# Tuning a minibinder against a dienelactone hydrolase family protein

This site asks a binder to cover nonpolar surface while accommodating charges of both signs. On the target, a dienelactone hydrolase family protein from Flavobacteriia, aromatic and aliphatic side chains lie among glycine-containing loops and acidic and basic residues. All structures and binding effects described here come from computation, and none has been measured.

Target sequence: MRTFILLLICIGCSFGSFGQKIERHLKEAAYPYYLYLPHDSILNSHPPVMVFLHGKSLSGSNLENLKKYGVMSEIIKGRHFPAIVIAPQTNNGWKPESIKEVLDQVRAKYPSDSTRLYVIGMSMGGYGTINFTGTYPDIVAGAVAMCGGGDVRLAEGLSKVPLWIRHGNKDYVVPVSESQKVVNAIKKYTTDNLTFTIDKGLDHGDMERFFRGTEVYDWLFGKKK

Starting minibinder, 63 residues: MTIEQVIRKMDAIGPGTDFLLEDFIEDLKEAGASKEEIKELIEENPEFFGDSREKMLELLKKA

Computed backbone of the complex, before any changes:
Amino acid sequence: MRTFILLLICIGCSFGSFGQKIERHLKEAAYPYYLYLPHDSILNSHPPVMVFLHGKSLSGSNLENLKKYGVMSEIIKGRHFPAIVIAPQTNNGWKPESIKEVLDQVRAKYPSDSTRLYVIGMSMGGYGTINFTGTYPDIVAGAVAMCGGGDVRLAEGLSKVPLWIRHGNKDYVVPVSESQKVVNAIKKYTTDNLTFTIDKGLDHGDMERFFRGTEVYDWLFGKKK
Amino acid sequence: MTIEQVIRKMDAIGPGTDFLLEDFIEDLKEAGASKEEIKELIEENPEFFGDSREKMLELLKKA
Repeated sequence: MRTFILLLICIGCSFGSFGQKIERHLKEAAYPYYLYLPHDSILNSHPPVMVFLHGKSLSGSNLENLKKYGVMSEIIKGRHFPAIVIAPQTNNGWKPESIKEVLDQVRAKYPSDSTRLYVIGMSMGGYGTINFTGTYPDIVAGAVAMCGGGDVRLAEGLSKVPLWIRHGNKDYVVPVSESQKVVNAIKKYTTDNLTFTIDKGLDHGDMERFFRGTEVYDWLFGKKK
Repeated sequence: MTIEQVIRKMDAIGPGTDFLLEDFIEDLKEAGASKEEIKELIEENPEFFGDSREKMLELLKKA
């Protein structure tokens, strides 16, 4: 362990790129994770936190899989976020308590703005996003769930969080009715914080395109508890 | 959904939580699977269900 710390310091030549960095965390929490730290001027100003929950195809024991699409792919391609980004990896689906453990470890090391925690995911990660947000609604400032679904029994908590649910109408892997069930359950409480978009002509995989744009991030970063 | 569509969904989203296990059972029943067919699916796919296998079998008995 001490030898790894010294090696990280020696590899710290990447810090010469003005404070942006990606850390690999393999054995410290319930999930291994990538940690993106923004430029120092942002990092030292109690930035928001964004959690990226991947889909099934990025599962496994090789953290490099997270670079194939989504928020981590955008970071690797050179995109900057005004936030600490946490990208955990699961090998067996998302458990809200395990995601919370990762979040708590990161926040113990890096001060952040507790009023600006965001969660984003698609497919398996869309379910993870809904279920995490509904389990911990008091700490989530905004969430974007794409081509997923979730535990409708969490609807009261979900109704209290700015939540954007997106789903393609040509999704024959996870039918749009899976998102519709969550939407309908939330409606029993309120829709004041709910945005539901049915994306015409898009299938299950097409939804990954929204990670490459700006719209979902601009929406998320505008939210505060 | 057909049984094939339910299995495709299960494969795409993983087990995760007890809610998902309950939802899988209900979806399979609504698609026309018998309790025995659902039990066979669980038992033939131990790597998919992993630690959730025992819980899934328990939930199936109650369904």

Each round mutates the reference, meaning the best design so far, and is compared with it. Target residues are always marked as such, and all others belong to the binder.

## Round 1: Q5L

Q5, in helix 1, only grazes target V173. Leucine here is expected to leave affinity about the same, and the reference stands. L5 finds no lasting partner, suggesting that the position is too peripheral for added hydrophobicity to matter.

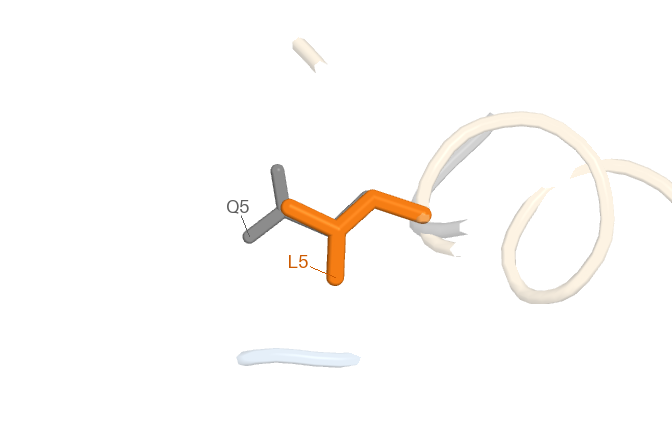
Q5L, with the old side chain in gray and the new in orange; target residues, blue in the close-ups, are too distant to be drawn here. These views use one predicted model apiece and draw its polar contacts as dashes; the text counts only contacts that most of the models share.

## Round 2: D11P

D11, in helix 1, holds target K56 through a salt bridge and a backbone hydrogen bond. The mutation to proline is expected to reduce affinity greatly and is dropped. The variant cannot be placed reliably on the target. Proline removes the charge and can distort a helix, and either effect could be responsible.

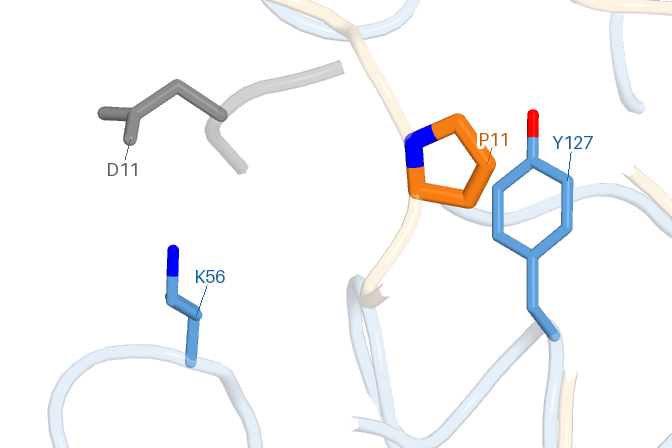
D11P laid onto the earlier design's pose, with target K56 and Y127.

## Round 3: G16D

Loop residue G16 lightly brushes target N92, G93, W94 and K95. Aspartate is expected to reduce affinity, so glycine stays. No dependable binding geometry emerges, perhaps because a charged side chain is hard to fit so close to the target's loop.

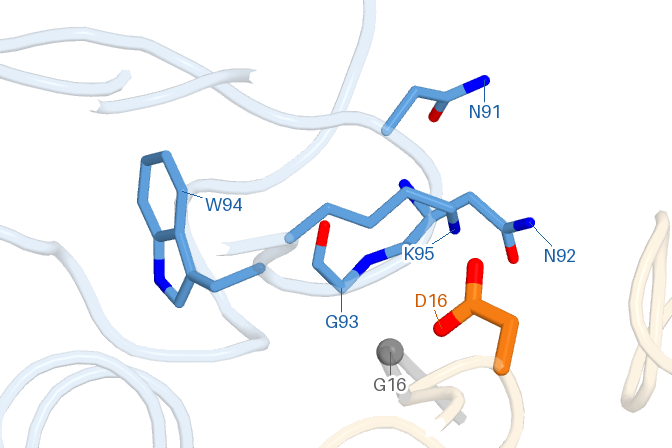
G16D laid onto the earlier design's pose, beside target residues N91 through K95.

## Round 4: R8N

R8, in helix 1, rests against target V173. No appreciable change in affinity is expected from asparagine, which is not adopted. N8 only skims that valine, so the arginine's packing probably contributes little.

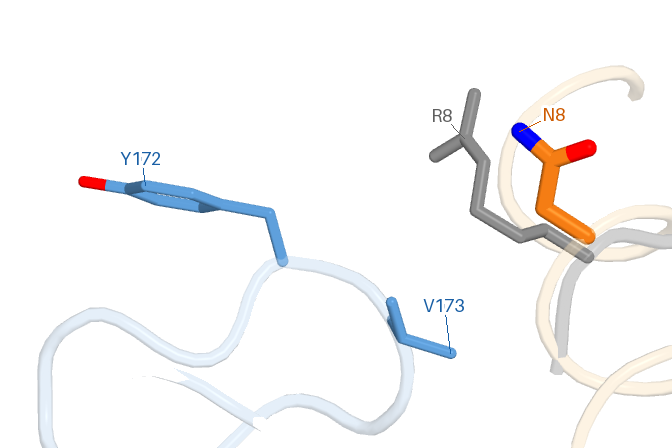
R8N with target Y172 and V173.

## Round 5: I13E

I13, in helix 1, lies against target Y127. Substituting glutamate is expected to reduce affinity sharply, and the reference is unchanged. The variant has no well-defined bound position. A likely cause is the cost of stripping water from a carboxylate where a hydrocarbon side chain had met an aromatic one.

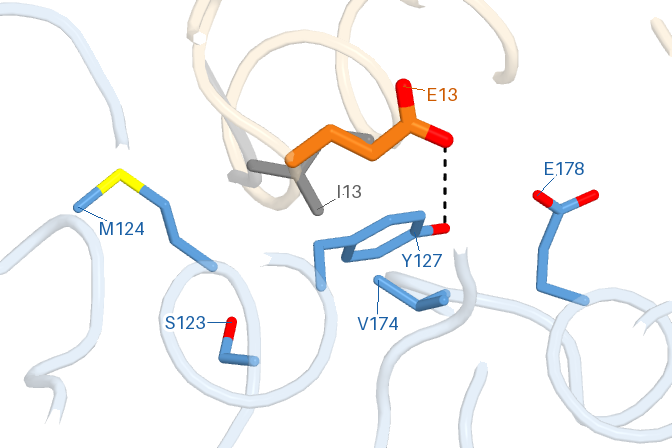
I13E among target S123, M124, Y127, V174 and E178.

## Round 6: I13K

The same isoleucine, next to target Y127, now becomes lysine. This mutation is also expected to reduce affinity greatly, and I13 remains. Again the complex is uncertain. With both charges disfavored, the position appears to need nonpolar character.

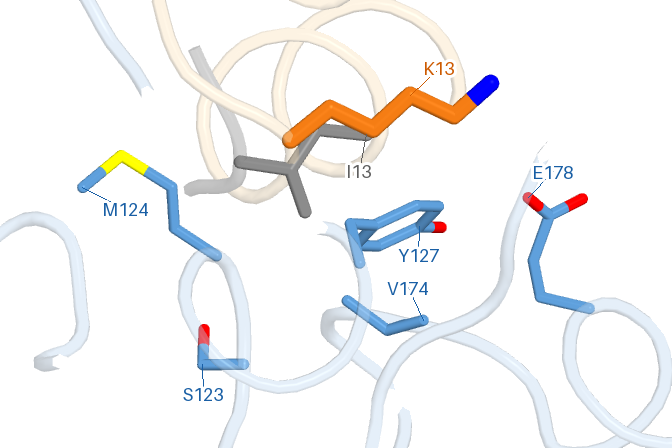
I13K among target S123, M124, Y127, V174 and E178.

## Round 7: R8K, K29L and L57F

R8 leans on target V173, while K29 in helix 2 and L57 in helix 4 have no persistent contact with the target. Together, the mutations are expected to enhance affinity, and all three enter the reference.

K8 just reaches target Y172, and L29 and F57 stay off the interface, so these contacts do not explain the gain. Better packing within the binder is possible, but no single mutation can be credited.

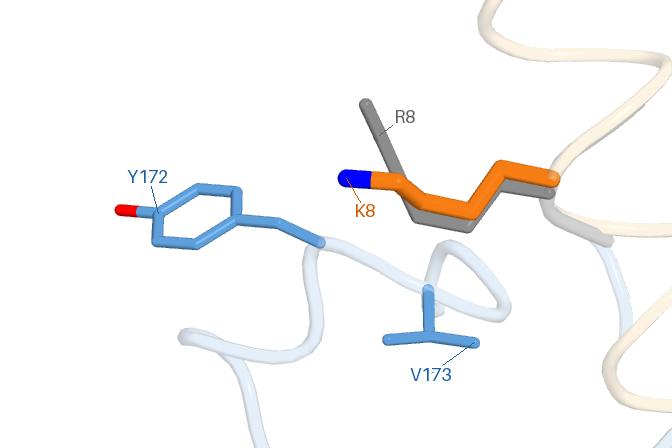
R8K with target Y172 and V173.

## Round 8: R53L

R53, in helix 4, has no regular partner on the target. Replacing it with leucine is expected to enhance affinity, and this variant becomes the reference. L53 does not engage the target either, and the binder's loop loses the packing of P15 against target N92 and of T17 against target P96. The contacts leave the improvement unexplained, though an effect on the binder's fold is conceivable.

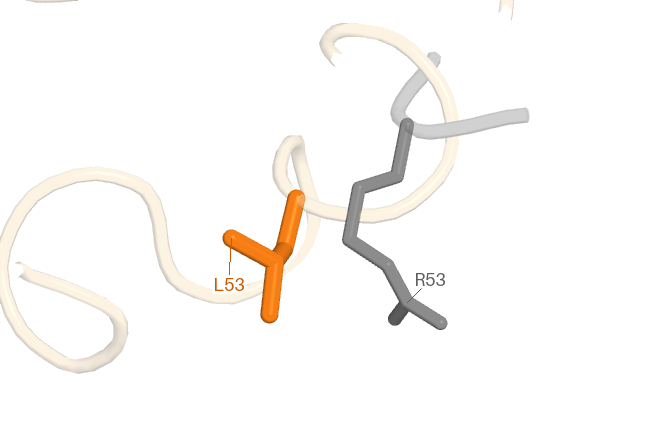
R53L, with no target residue near enough to draw.

## Round 9: F24M

F24, in helix 2, makes no sustained contact with the target. Methionine is expected to reduce affinity and is not kept.

M24 is likewise off the interface. Elsewhere, D11 gains a salt bridge to target K56 that the current reference lacks, and P15 and T17 return to target N92 and P96. Added contacts evidently do not guarantee a better design, and the phenylalanine may be needed to support the binder's core.

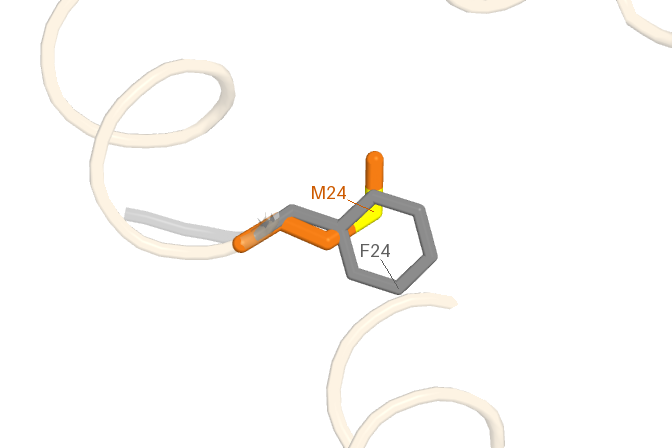
F24M, with no target residue within drawing distance.

## Round 10: L20M

L20, in helix 2, sits against target Y127. The change to methionine is expected to enhance affinity greatly, and it is carried into the reference.

M20 keeps the same partner. The design also recovers the salt bridge from D11 to target K56 and the packing of P15 and T17 against target N92 and P96. Those contacts returned with F24M too, so they are unlikely to be the whole explanation. The longer, unbranched methionine may simply fit the tyrosine more closely than leucine does.

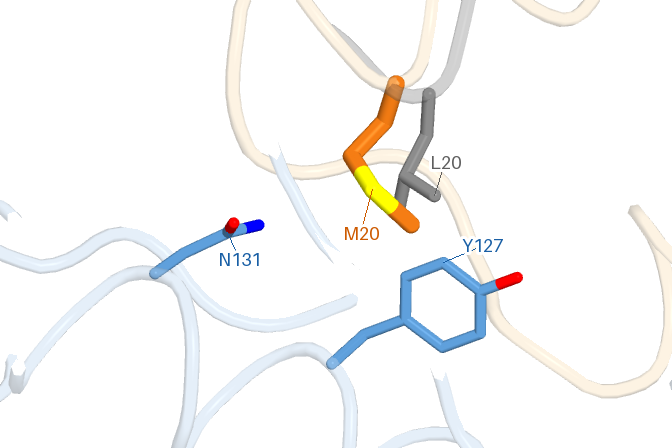
L20M with target Y127 and N131.

## Round 11: K9Y, F19Y and E47F

K9, in helix 1, lies along target E178 and forms a salt bridge with it. F19, in helix 2, covers target G150 and D151, and loop residue E47 makes a backbone hydrogen bond to target N92. The combination is expected to reduce affinity severely and is discarded.

No trustworthy arrangement of the complex is found. Loss of the salt bridge or a poorly accommodated hydroxyl at position 19 could contribute, but the three effects cannot be separated.

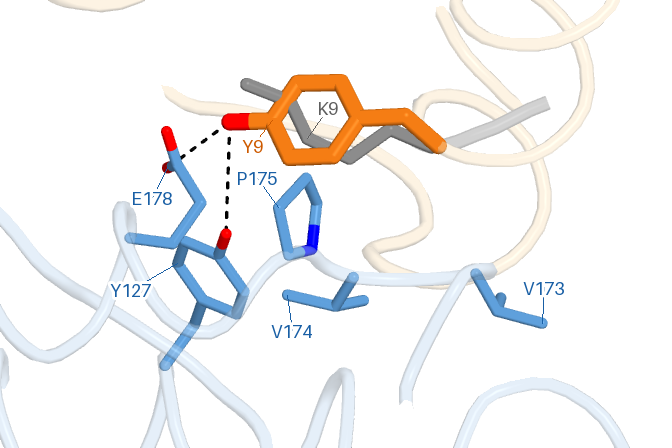
K9Y with target Y127, V173, V174, P175 and E178.

## Round 12: P15T, G16H and M20R

P15 rests on target N92, G16 skims target residues N92 through K95, and M20 meets target Y127. Mutating all three is expected to reduce affinity greatly, so the reference holds.

The binder's placement becomes uncertain. Histidine adds bulk where aspartate was already disfavored, arginine brings charge to a nonpolar contact, and threonine removes proline's restraint on the loop. Any of these might account for the result.

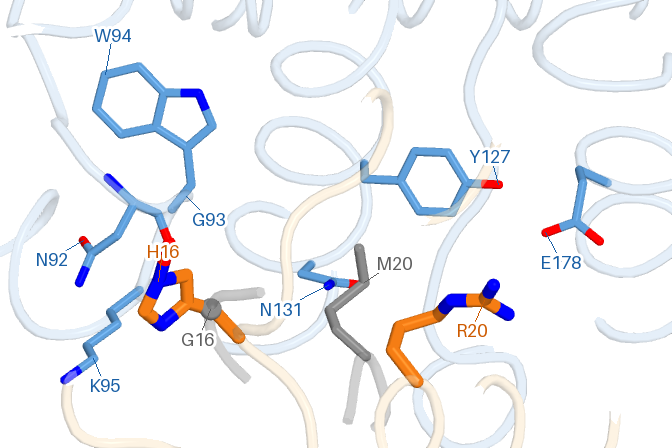
G16H and M20R with target residues N92 through K95, Y127, N131 and E178.

## Round 13: K9N, A12L and D23E

K9 pairs with target E178, while D23 in helix 2 puts a like charge near that same glutamate. A12, in helix 1, lightly touches target K56, S123, M124 and V173. This set is expected to reduce affinity by a wide margin, and none of it is retained.

N9 and E23 have no stable partners, and L12 presses against target K56. T17 leaves target P96 to pack and hydrogen bond with target D151, while F19 trades target G150 for target R153. The lost salt bridge may be costly, or the larger leucine may push the binder out of position, but neither cause is isolated.

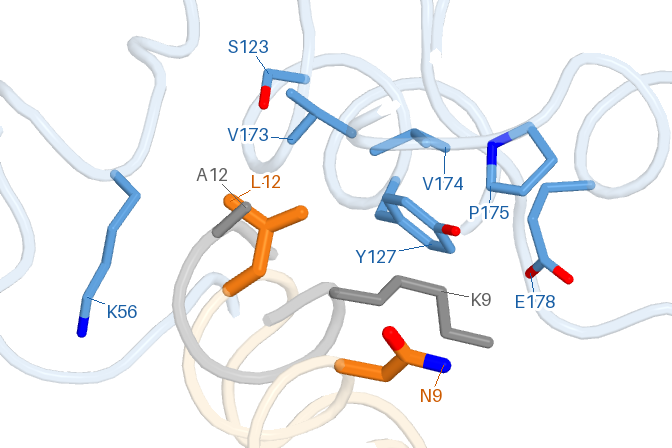
A12L and K9N with target residues including K56, S123, V173 and E178.

## Round 14: F19H

F19 lies over target G150 and D151. With histidine in its place, a large reduction in affinity is expected, and the reference keeps phenylalanine.

H19 packs and hydrogen bonds with target D151 and R153. E22 loses its salt bridge to target R153, and D23 is no longer close to target E178. The new polar contacts apparently cannot replace a nonpolar ring lying on the backbone exposed at a glycine.

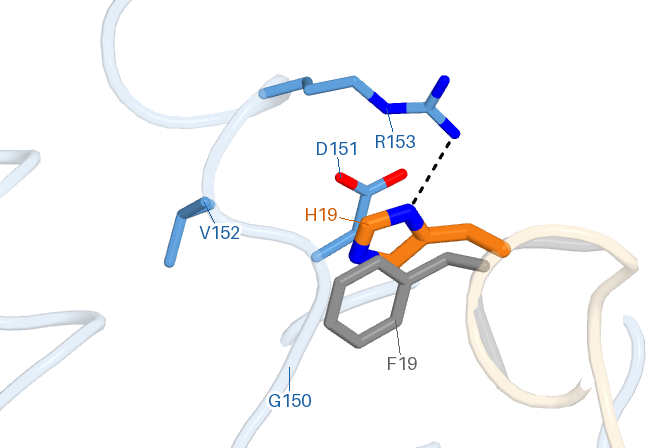
F19H with target G150, D151, V152 and R153.

## Round 15: F19L

The ring covering target G150 and D151 is next exchanged for leucine. This too is expected to reduce affinity strongly, and F19 stays.

L19 settles against target R153 instead. D23 leaves the vicinity of target E178 and takes over from E22 in pairing with that arginine. P15 gains a backbone-to-backbone hydrogen bond with target W94, and T17 a hydrogen bond to target D151. Hydrophobicity alone seems insufficient: both leucine and histidine give up target G150, which points to the size and shape of the phenyl ring.

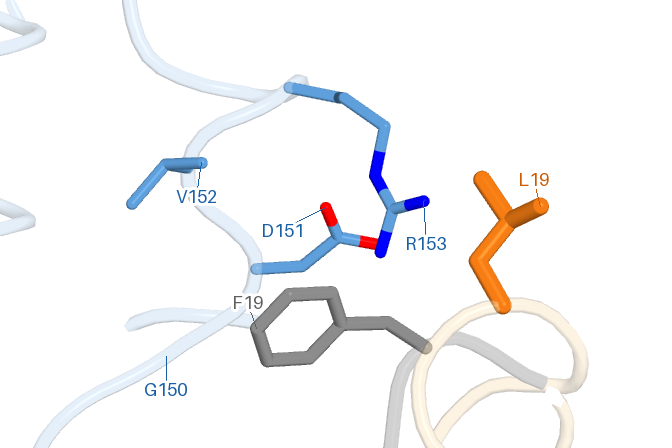
F19L with target G150, D151, V152 and R153.

## Round 16: E22W

E22, in helix 2, forms a salt bridge with target R153. Tryptophan is expected to reduce affinity and is left out. W22 makes no lasting contact, so the mutation probably gives up a useful charge pair for nothing in return.

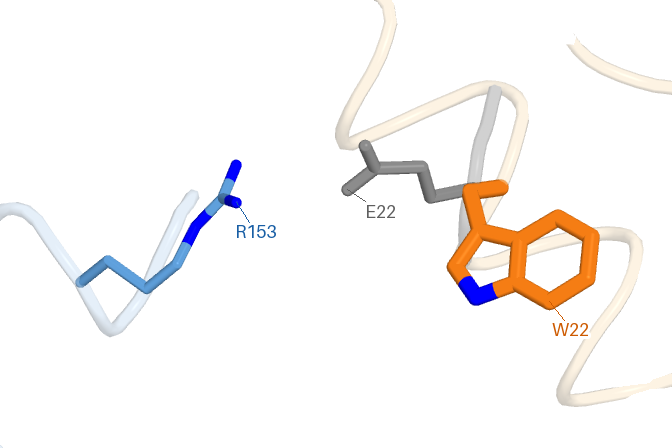
E22W with target R153.

## The design with R8K, L20M, K29L, R53L and L57F

The best design overall is the reference set in round 10. Its mutations together are expected to enhance affinity greatly over the start, and its interface is predicted with confidence.

Final sequence: MTIEQVIKKMDAIGPGTDFMLEDFIEDLLEAGASKEEIKELIEENPEFFGDSLEKMFELLKKA

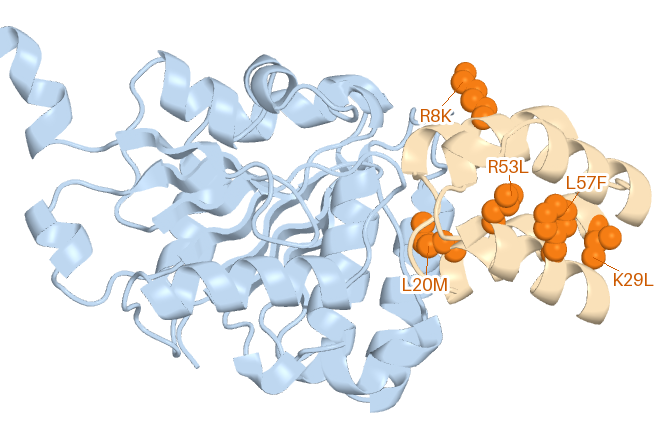
The whole final complex, with the target in pale blue, the binder in pale orange and side chains that differ from the start as orange spheres.

## What this target wants from a binder

The predictions favor nonpolar side chains against target Y127, with isoleucine at binder position 13 and methionine over leucine at 20. They also favor phenylalanine at 19, covering target G150 and D151. Complementary charges accompany this packing: K9 with target E178, D11 with target K56 and E22 with target R153. The evidence is cleanest for E22, since K9 changes only alongside other residues and proline at 11 also alters the backbone.

A glycine at 16 seems to suit the close approach to target residues N92 through K95. The modelled interface also has M1 on target P175, P15 on target N92, T17 on target P96, and backbone hydrogen bonds from E47 and F48 to target N92, though none of these positions is tested alone. Away from the target, the predictions favor keeping F24 and placing leucine at 53, while positions 5 and 8 appear tolerant.

The changes to avoid, on these predictions, are charge at 13, proline at 11, aspartate at 16, histidine or leucine at 19, and tryptophan at 22.